Student: The target is the anti-sigma factor antagonist from a candidate division KSB1 bacterium: MQLIANTAEGITTLNLHGKLDSFTSNRLQEELLGLLVEGARKVIVDFSQVDYISSAGIRVFYVAAQRLEEISGRMVFCALPPHVKKIFDIVDMSSEFKIFATPGEAFRHLREEVS

The starting minibinder is: GESLVARVSKEQARRLRAIADRFPEENGPSDNVLFTVRGGKVKLFFLAPPDNPEYESSKRLFDRRLAAVRAVLN

Predicted starting complex, target first:
């Protein structure tokens, strides 16, 4: 599992690679929360390179979302492969998170939010 | 899978989060049981496929969490 972060116009895009499960979730959580400590506030999570996600992987994003709410940040998702979309539909992630087809759409959405 | 999704009061949310904090070994990462308390909602899902080697242990975890959640919601 690898996380690659790029920031442009105050928007941080996280490109996740590999499996997001009980073996990788603690490292993922540490890296993601570390970015928030370093100042990330508007976050896009790009799932295009995610091979697999379990409930342990999903829980990381609930933890990050809670932290972002405390500091008035935002987190959106994009580019869900079919296997990620399947589990997100089962657990109704769209009721709590905005999900875009592409990183460009996600970026435009966050850029249009003033401040 | 089995699931529970419910809206909860602020007091119920506090009690549910305290359950999560009371048993940190039981709240470590699970691949097959999702338990979240956020935005005035509790979500609990059992996601183990039938052939998963952790199916029975995951079912026991889910059942324990379901009983605890139901006690808070009553």
């Amino acid at each position: 599992m690898q996380l690659i972060a790029n920031t442009a116009e105050g928007i941080t895009t996280l490109n996740l690679h590999g499996k997001l499960d009980s073996f990788t979730s603690n490292r993922l959580q540490e890296e993601l929360l570390g970015l928030l400590v370093e100042g990330a506030r508007k976050v896009i999570v790009d799932f295009s390179q995610v091979d697999y996600i379990s409930s342990a992987g999903i829980r990381v994003f609930y933890v990050a979302a809670q932290r972002l709410e405390e500091i008035s940040g935002r987190m959106v998702f994009c580019a869900l492969p079919p296997h990620v979309k399947k589990i997100f539909d089962i657990v109704d992630m769209s009721s709590e998170f905005k999900i875009f087809a592409t990183p460009g759409e996600a970026f435009r959405h966050l850029r249009e939010e003033v401040s | 899978g089995e699931s529970l999704v419910a809206r909860v009061s602020k007091e119920q949310a506090r009690r549910l989060r305290a359950i999560a904090d009371r048993f940190p070994e039981e709240n470590g990462p699970s691949d097959n049981v999702l338990f979240t308390v956020r935005g005035g909602k509790v979500k609990l899902f059992f996601l183990a496929p039938p052939d998963n080697p952790e199916y029975e242990s995951s079912k026991r975890l889910f059942d324990r969490r379901l009983a605890a959640v139901r006690a808070v919601l009553n």

Every structure and outcome here is a computed prediction, with nothing measured.

How do the binder substitutions p.Lys41Arg and p.Phe45Tyr look for binding?

Tutor: Unremarkable, with predicted binding about unchanged. On the third strand, Tyr45 still rests against target Val91 and adds a hydrogen bond to its backbone, while position 41 only grazes the target. The new bond may merely repay the cost of taking a hydroxyl out of water. The starting design remains the current lead.

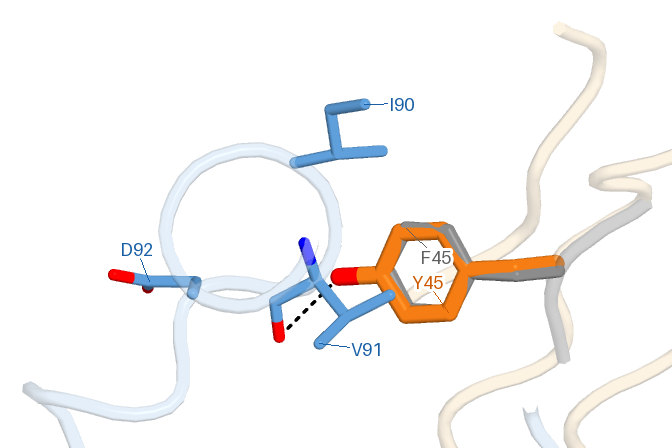
The p.Phe45Tyr site, with the old side chain gray, the new one orange, and target Ile90, Val91 and Asp92 blue. Each close-up shows one of several predicted models, with close polar atoms joined by dashes; the description keeps to bonds found in a majority of the models.

Student: Does p.Lys43Phe weaken the interaction?

Tutor: Yes, it is predicted to. Lys43, also on the third strand, forms a salt bridge with target Glu96 and hydrogen bonds to target Tyr62 and the backbone of Val91 and Asp92. Phenylalanine only leans on Tyr62 and Glu96. Contacts shift elsewhere too, but losing that polar network is the likely cost.

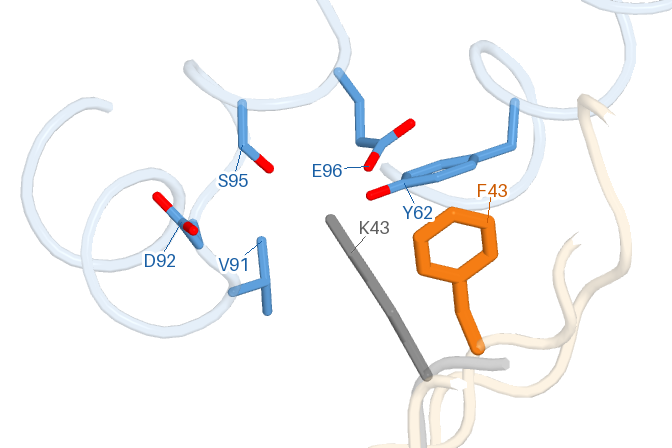
The p.Lys43Phe site beside target Tyr62, Val91, Asp92 and Glu96.

Student: What consequence does p.Leu47Asn have for binding?

Tutor: Predicted binding becomes much weaker. Leu47 reaches from a binder loop to target Val91, a greasy partner that probably suits a polar amide badly. The variant has no reliable modelled placement, so its contacts are unknown.

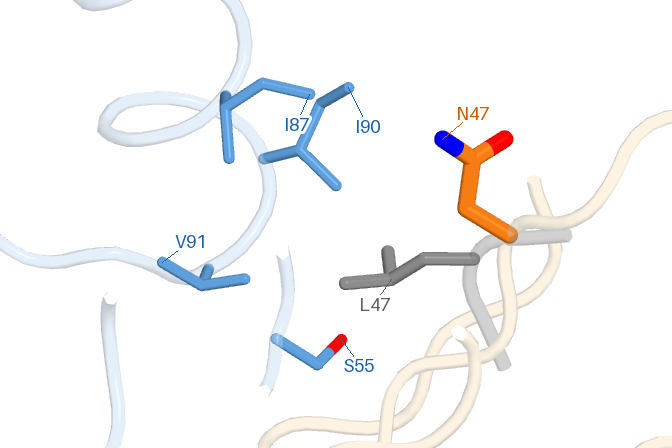
The p.Leu47Asn site beside target Ile87, Ile90 and Val91.

Student: How does p.Lys43Trp look?

Tutor: Very poor; predicted binding deteriorates sharply, and no trustworthy bound structure emerges. Tryptophan cannot replace lysine's salt bridge to target Glu96, and its bulk may be hard to accommodate.

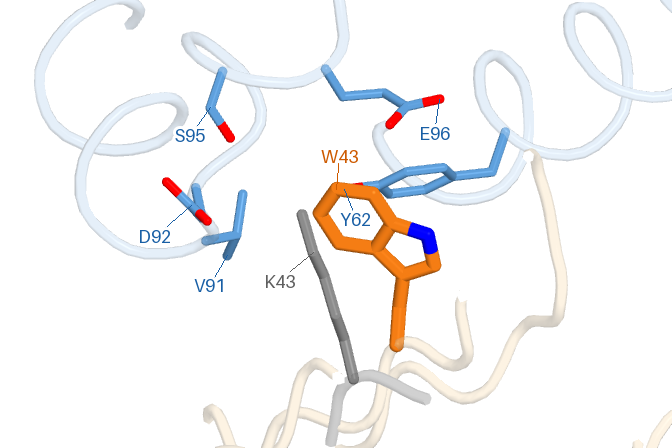
The p.Lys43Trp site with target Tyr62, Asp92 and Glu96.

Student: Does p.Leu47Val weaken the interaction?

Tutor: Yes, the modelled interaction weakens. Leucine sits against target Val91, whereas the shorter valine only brushes target Ser55, Ile90 and Val91. This position seems to need reach as well as hydrophobicity.

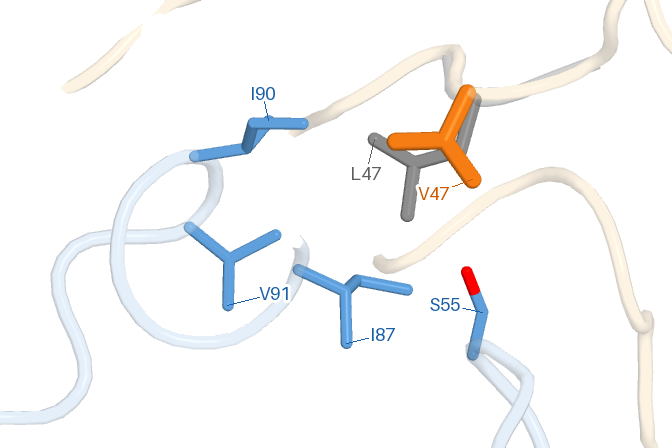
The p.Leu47Val site with target Ser55, Ile90 and Val91.

Student: What consequence do p.Asp31Glu and p.Leu34Val have together?

Tutor: Computed binding becomes far weaker, with no dependable arrangement of the complex. In the current lead, Asp31 hydrogen bonds from a loop to target Ser22, Ser54 and Ser55, while Leu34, on the second strand, nestles against target Ser55, Ile58 and Val91. Lengthening the first or shortening the second could spoil the fit; this round cannot separate them.

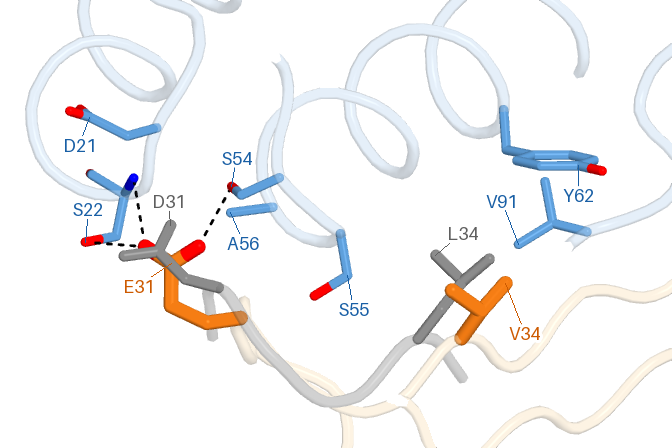
The p.Asp31Glu and p.Leu34Val sites with target Ser22, Ser54, Ser55 and Val91.

Student: How do p.Ser30Glu and p.Thr36Val look for binding?

Tutor: Promising: predicted binding improves. Glu30 keeps the loop's backbone hydrogen bonds to target Ser55 and Ala56 and adds packing against target Ser22 and Ala56. On the second strand, Val36 swaps a hydroxyl for a methyl, which may better suit the ring of target Tyr62, and also touches target Arg59. Binder Asn27 now meets target Phe23. Either substitution could be responsible, and both enter the current lead.

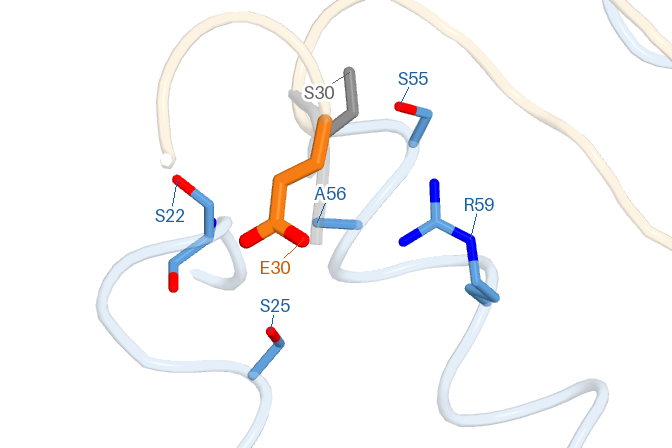
The p.Ser30Glu site near target Ser22, Ser55, Ala56 and Arg59.

Student: Does p.Gly39Arg weaken the interaction?

Tutor: No, the modelled interaction tightens. The loop glycine has no lasting contact, whereas arginine reaches target Glu69 to form a salt bridge, the likely source of the gain. Binder Lys43 also recovers its hydrogen bond to target Tyr62. Arg39 joins the current lead.

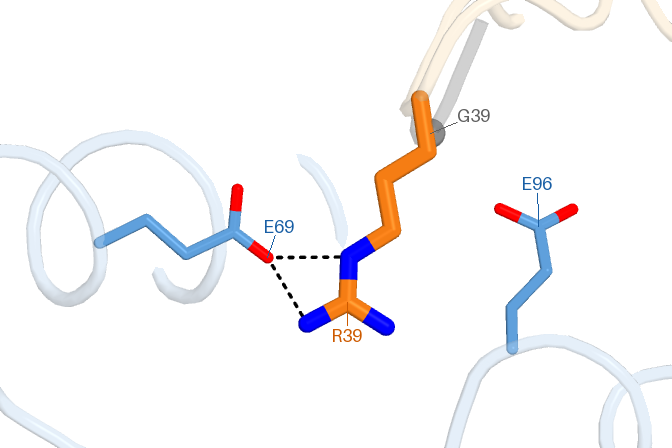
The p.Gly39Arg site near target Glu69 and Glu96.

Student: What does p.Lys43Tyr do to binding?

Tutor: Binding is predicted to become much weaker. Tyrosine touches and hydrogen bonds to target Glu96, and binder Lys41 picks up a salt bridge to that residue. Apparently neither replaces the Lys43 ammonium group, which engages target Glu96, Tyr62 and the backbone of Val91 and Asp92.

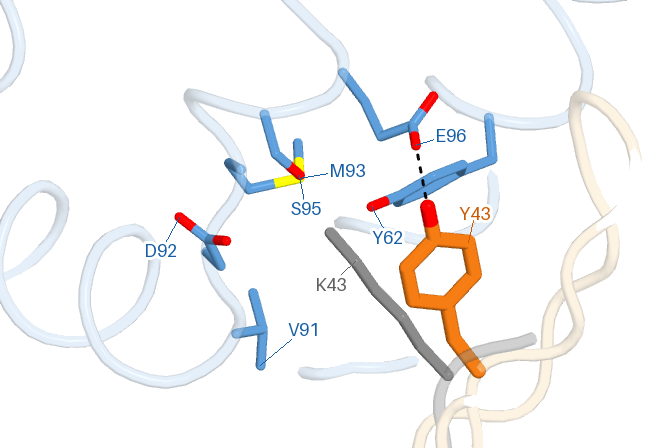
The p.Lys43Tyr site among target Tyr62, Val91, Asp92 and Glu96.

Student: How do p.Val36Thr and p.Phe45Tyr look?

Tutor: Poor; computed binding deteriorates. Thr36 still meets target Tyr62, but Tyr45 loses phenylalanine's contact with target Ile90, keeping only Val91, and binder Lys43 loses its bond to Tyr62. Both substitutions add hydroxyls at largely nonpolar contacts. Tyr45 appears tolerated in the first round, which casts suspicion on Thr36 without isolating it.

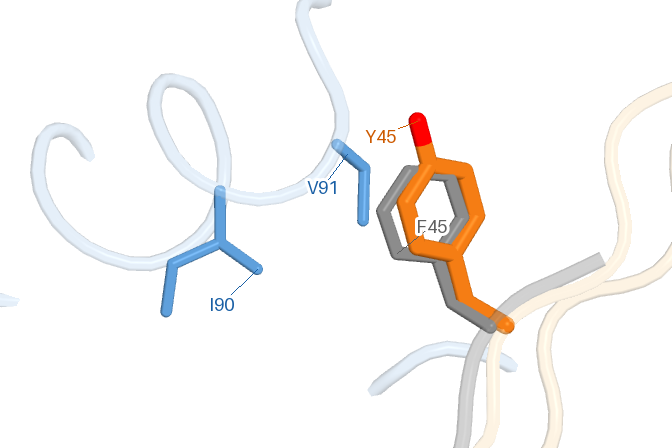
The p.Phe45Tyr site beside target Ile90 and Val91.

Student: Do p.Val33Ser and p.Arg38Tyr weaken the interaction?

Tutor: Yes, in the prediction they do. Both lie on the second strand. Position 33 bonds through its backbone, switching from target Arg59 to Ser55. Tyr38 lies against target Tyr62, Ala65, Glu96 and Phe97 but gives up arginine's salt bridges to target Glu69 and Glu96. Lost charge pairing is a plausible cause, although binder contacts with target Ser22 and Ala56 also slip.

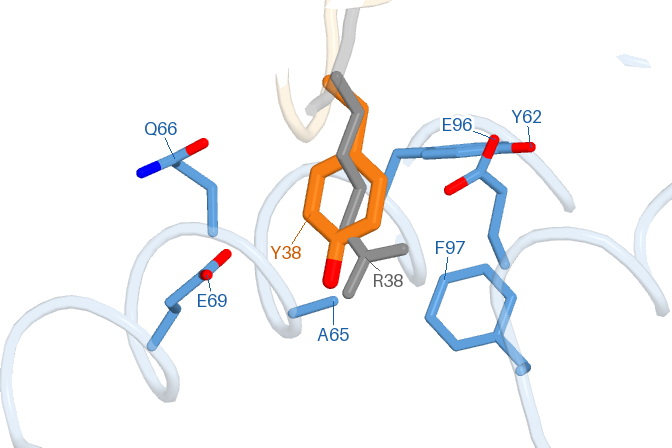
The p.Arg38Tyr site among target Tyr62, Glu69, Glu96 and Phe97.

Student: What consequence do p.Asn27His and p.Glu30Asp have?

Tutor: Essentially none for predicted binding. On the first helix, His27 replaces simple packing against target Ser22 with hydrogen bonds and touches target Phe23. The shorter Asp30 keeps its backbone bond to target Ala56 but lacks the salt bridge to target Arg59 that Glu30 makes in the current lead. Gains and losses may cancel, and neither substitution is kept.

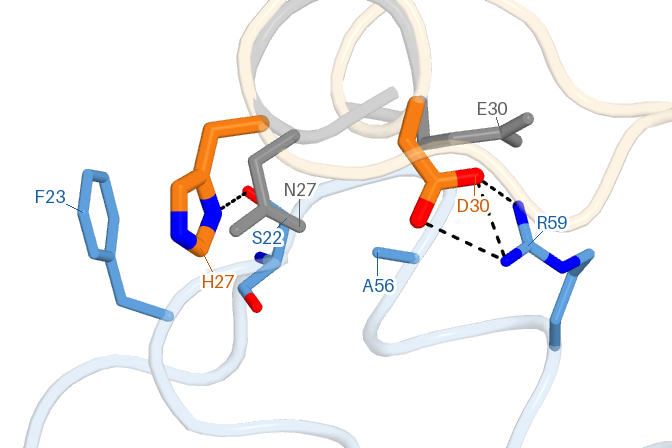
The p.Glu30Asp and p.Asn27His sites with target Ser22, Phe23, Ala56 and Arg59.

Student: How does p.Arg39Lys look for binding?

Tutor: Poor; binding is expected to deteriorate. Lysine retains the salt bridge to target Glu69, though binder Lys43 loses its bond to target Tyr62. The contacts do not fully explain the drop; arginine's longer reach and broader charged group may pair better.

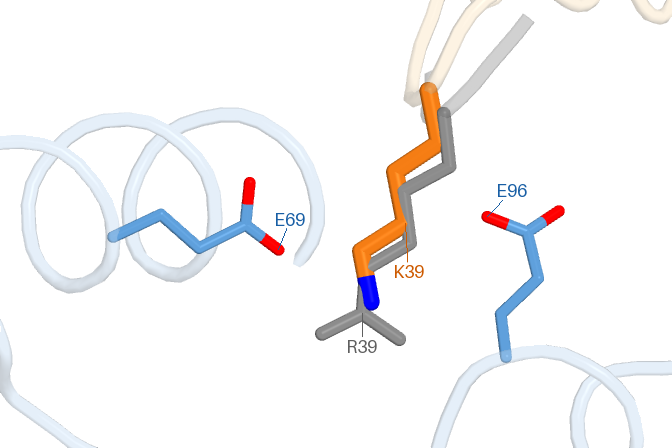
The p.Arg39Lys site near target Glu69 and Glu96.

Student: Do p.Glu30Tyr and p.Val36Phe weaken the interaction?

Tutor: Yes, the computed interaction weakens. Phe36 spreads beyond target Tyr62 to Arg59 and Val63, while Tyr30 keeps backbone bonding but forfeits the salt bridge to target Arg59. Binder Asn27 and Gly28 also let go of target Ser22. Either lost charge or added bulk could be at fault.

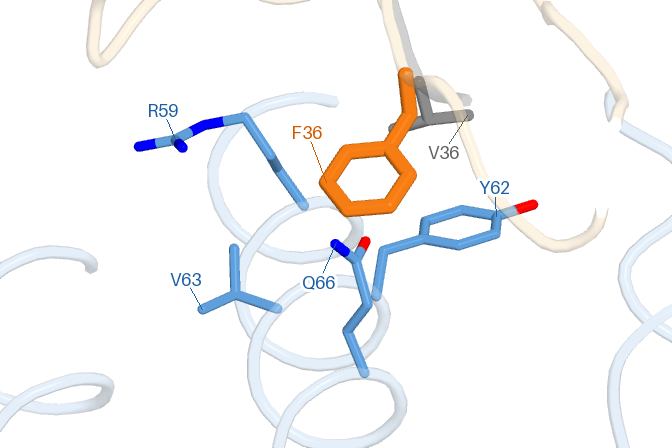
The p.Val36Phe site beside target Arg59, Tyr62 and Val63.

Student: What consequence does p.Pro24Tyr have?

Tutor: Predicted binding becomes stronger. Proline, in the first helix, makes no persistent contact. Tyrosine hydrogen bonds to target Asn26 and lies against target Arg59, so its hydroxyl and ring probably both help. Target Ser22 meanwhile trades contacts with binder Asn27 and Gly28 for one with Pro29. Tyr24 joins the current lead.

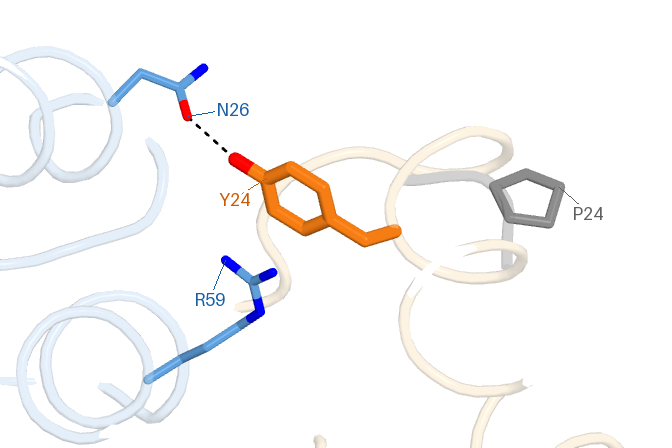
The p.Pro24Tyr site near target Asn26 and Arg59, with the old binder laid onto the new pose.

Student: How do p.Asp31Gln and p.Leu47Val look?

Tutor: Very poor; modelled binding deteriorates greatly. Gln31 keeps most of aspartate's bonds but loses the one to the side chain of target Ser22, and Val47 again only skims target Val91. Val47 alone costs less on the starting design, suggesting that Gln31 adds harm.

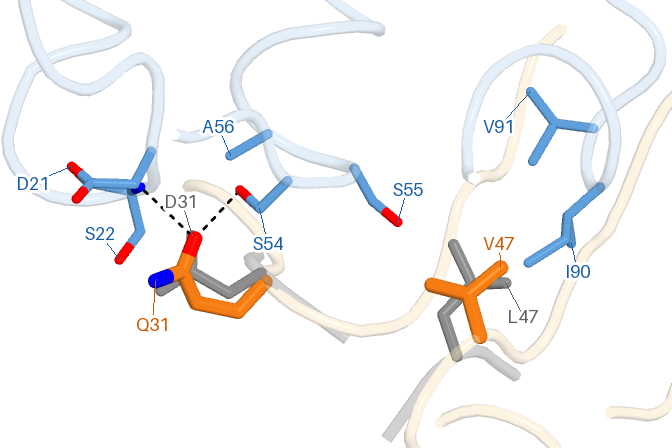
The p.Asp31Gln and p.Leu47Val sites with target Ser22, Ser54, Ser55 and Val91.

Student: Which design comes out best overall?

Tutor: The one carrying p.Pro24Tyr, p.Ser30Glu, p.Thr36Val and p.Gly39Arg, predicted to bind far better than the start: GESLVARVSKEQARRLRAIADRFYEENGPEDNVLFVVRRGKVKLFFLAPPDNPEYESSKRLFDRRLAAVRAVLN

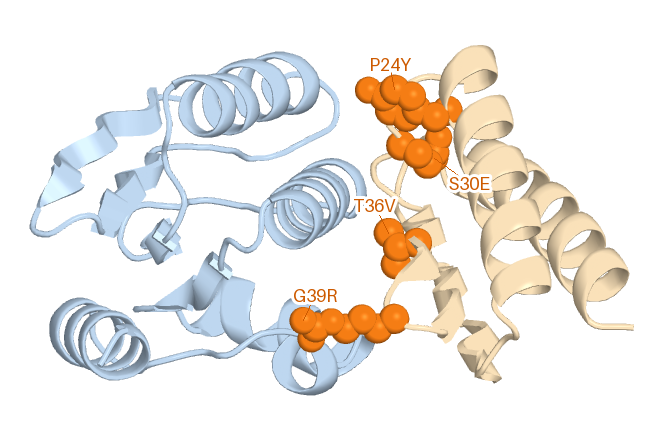
The final complex, with the target pale blue, the binder pale orange, and side chains that differ from the start as orange spheres.

Student: What does this target want from a binder?

Tutor: The predictions favor positive charge facing target Glu69 and Glu96, supplied by binder Arg38, Arg39 and Lys43, the last also bonding to the target's backbone. They favor hydrophobic cover, with binder Leu34, Phe45 and Leu47 around target Val91, and probably a compact Val36 against target Tyr62. Binder residues 30 to 33 provide hydrogen bonds around target Ser22 and Ser54 to Ala56, centred on the short Asp31, and binder Tyr24 extends the interface to target Asn26 and Arg59.

They disfavor aromatic rings at binder position 43, shorter or polar residues at 47, and lysine in place of Arg39. Replacing Asp31 or Arg38, shortening Leu34, and putting rings at 30 and 36 also look risky, though that evidence comes only from paired substitutions.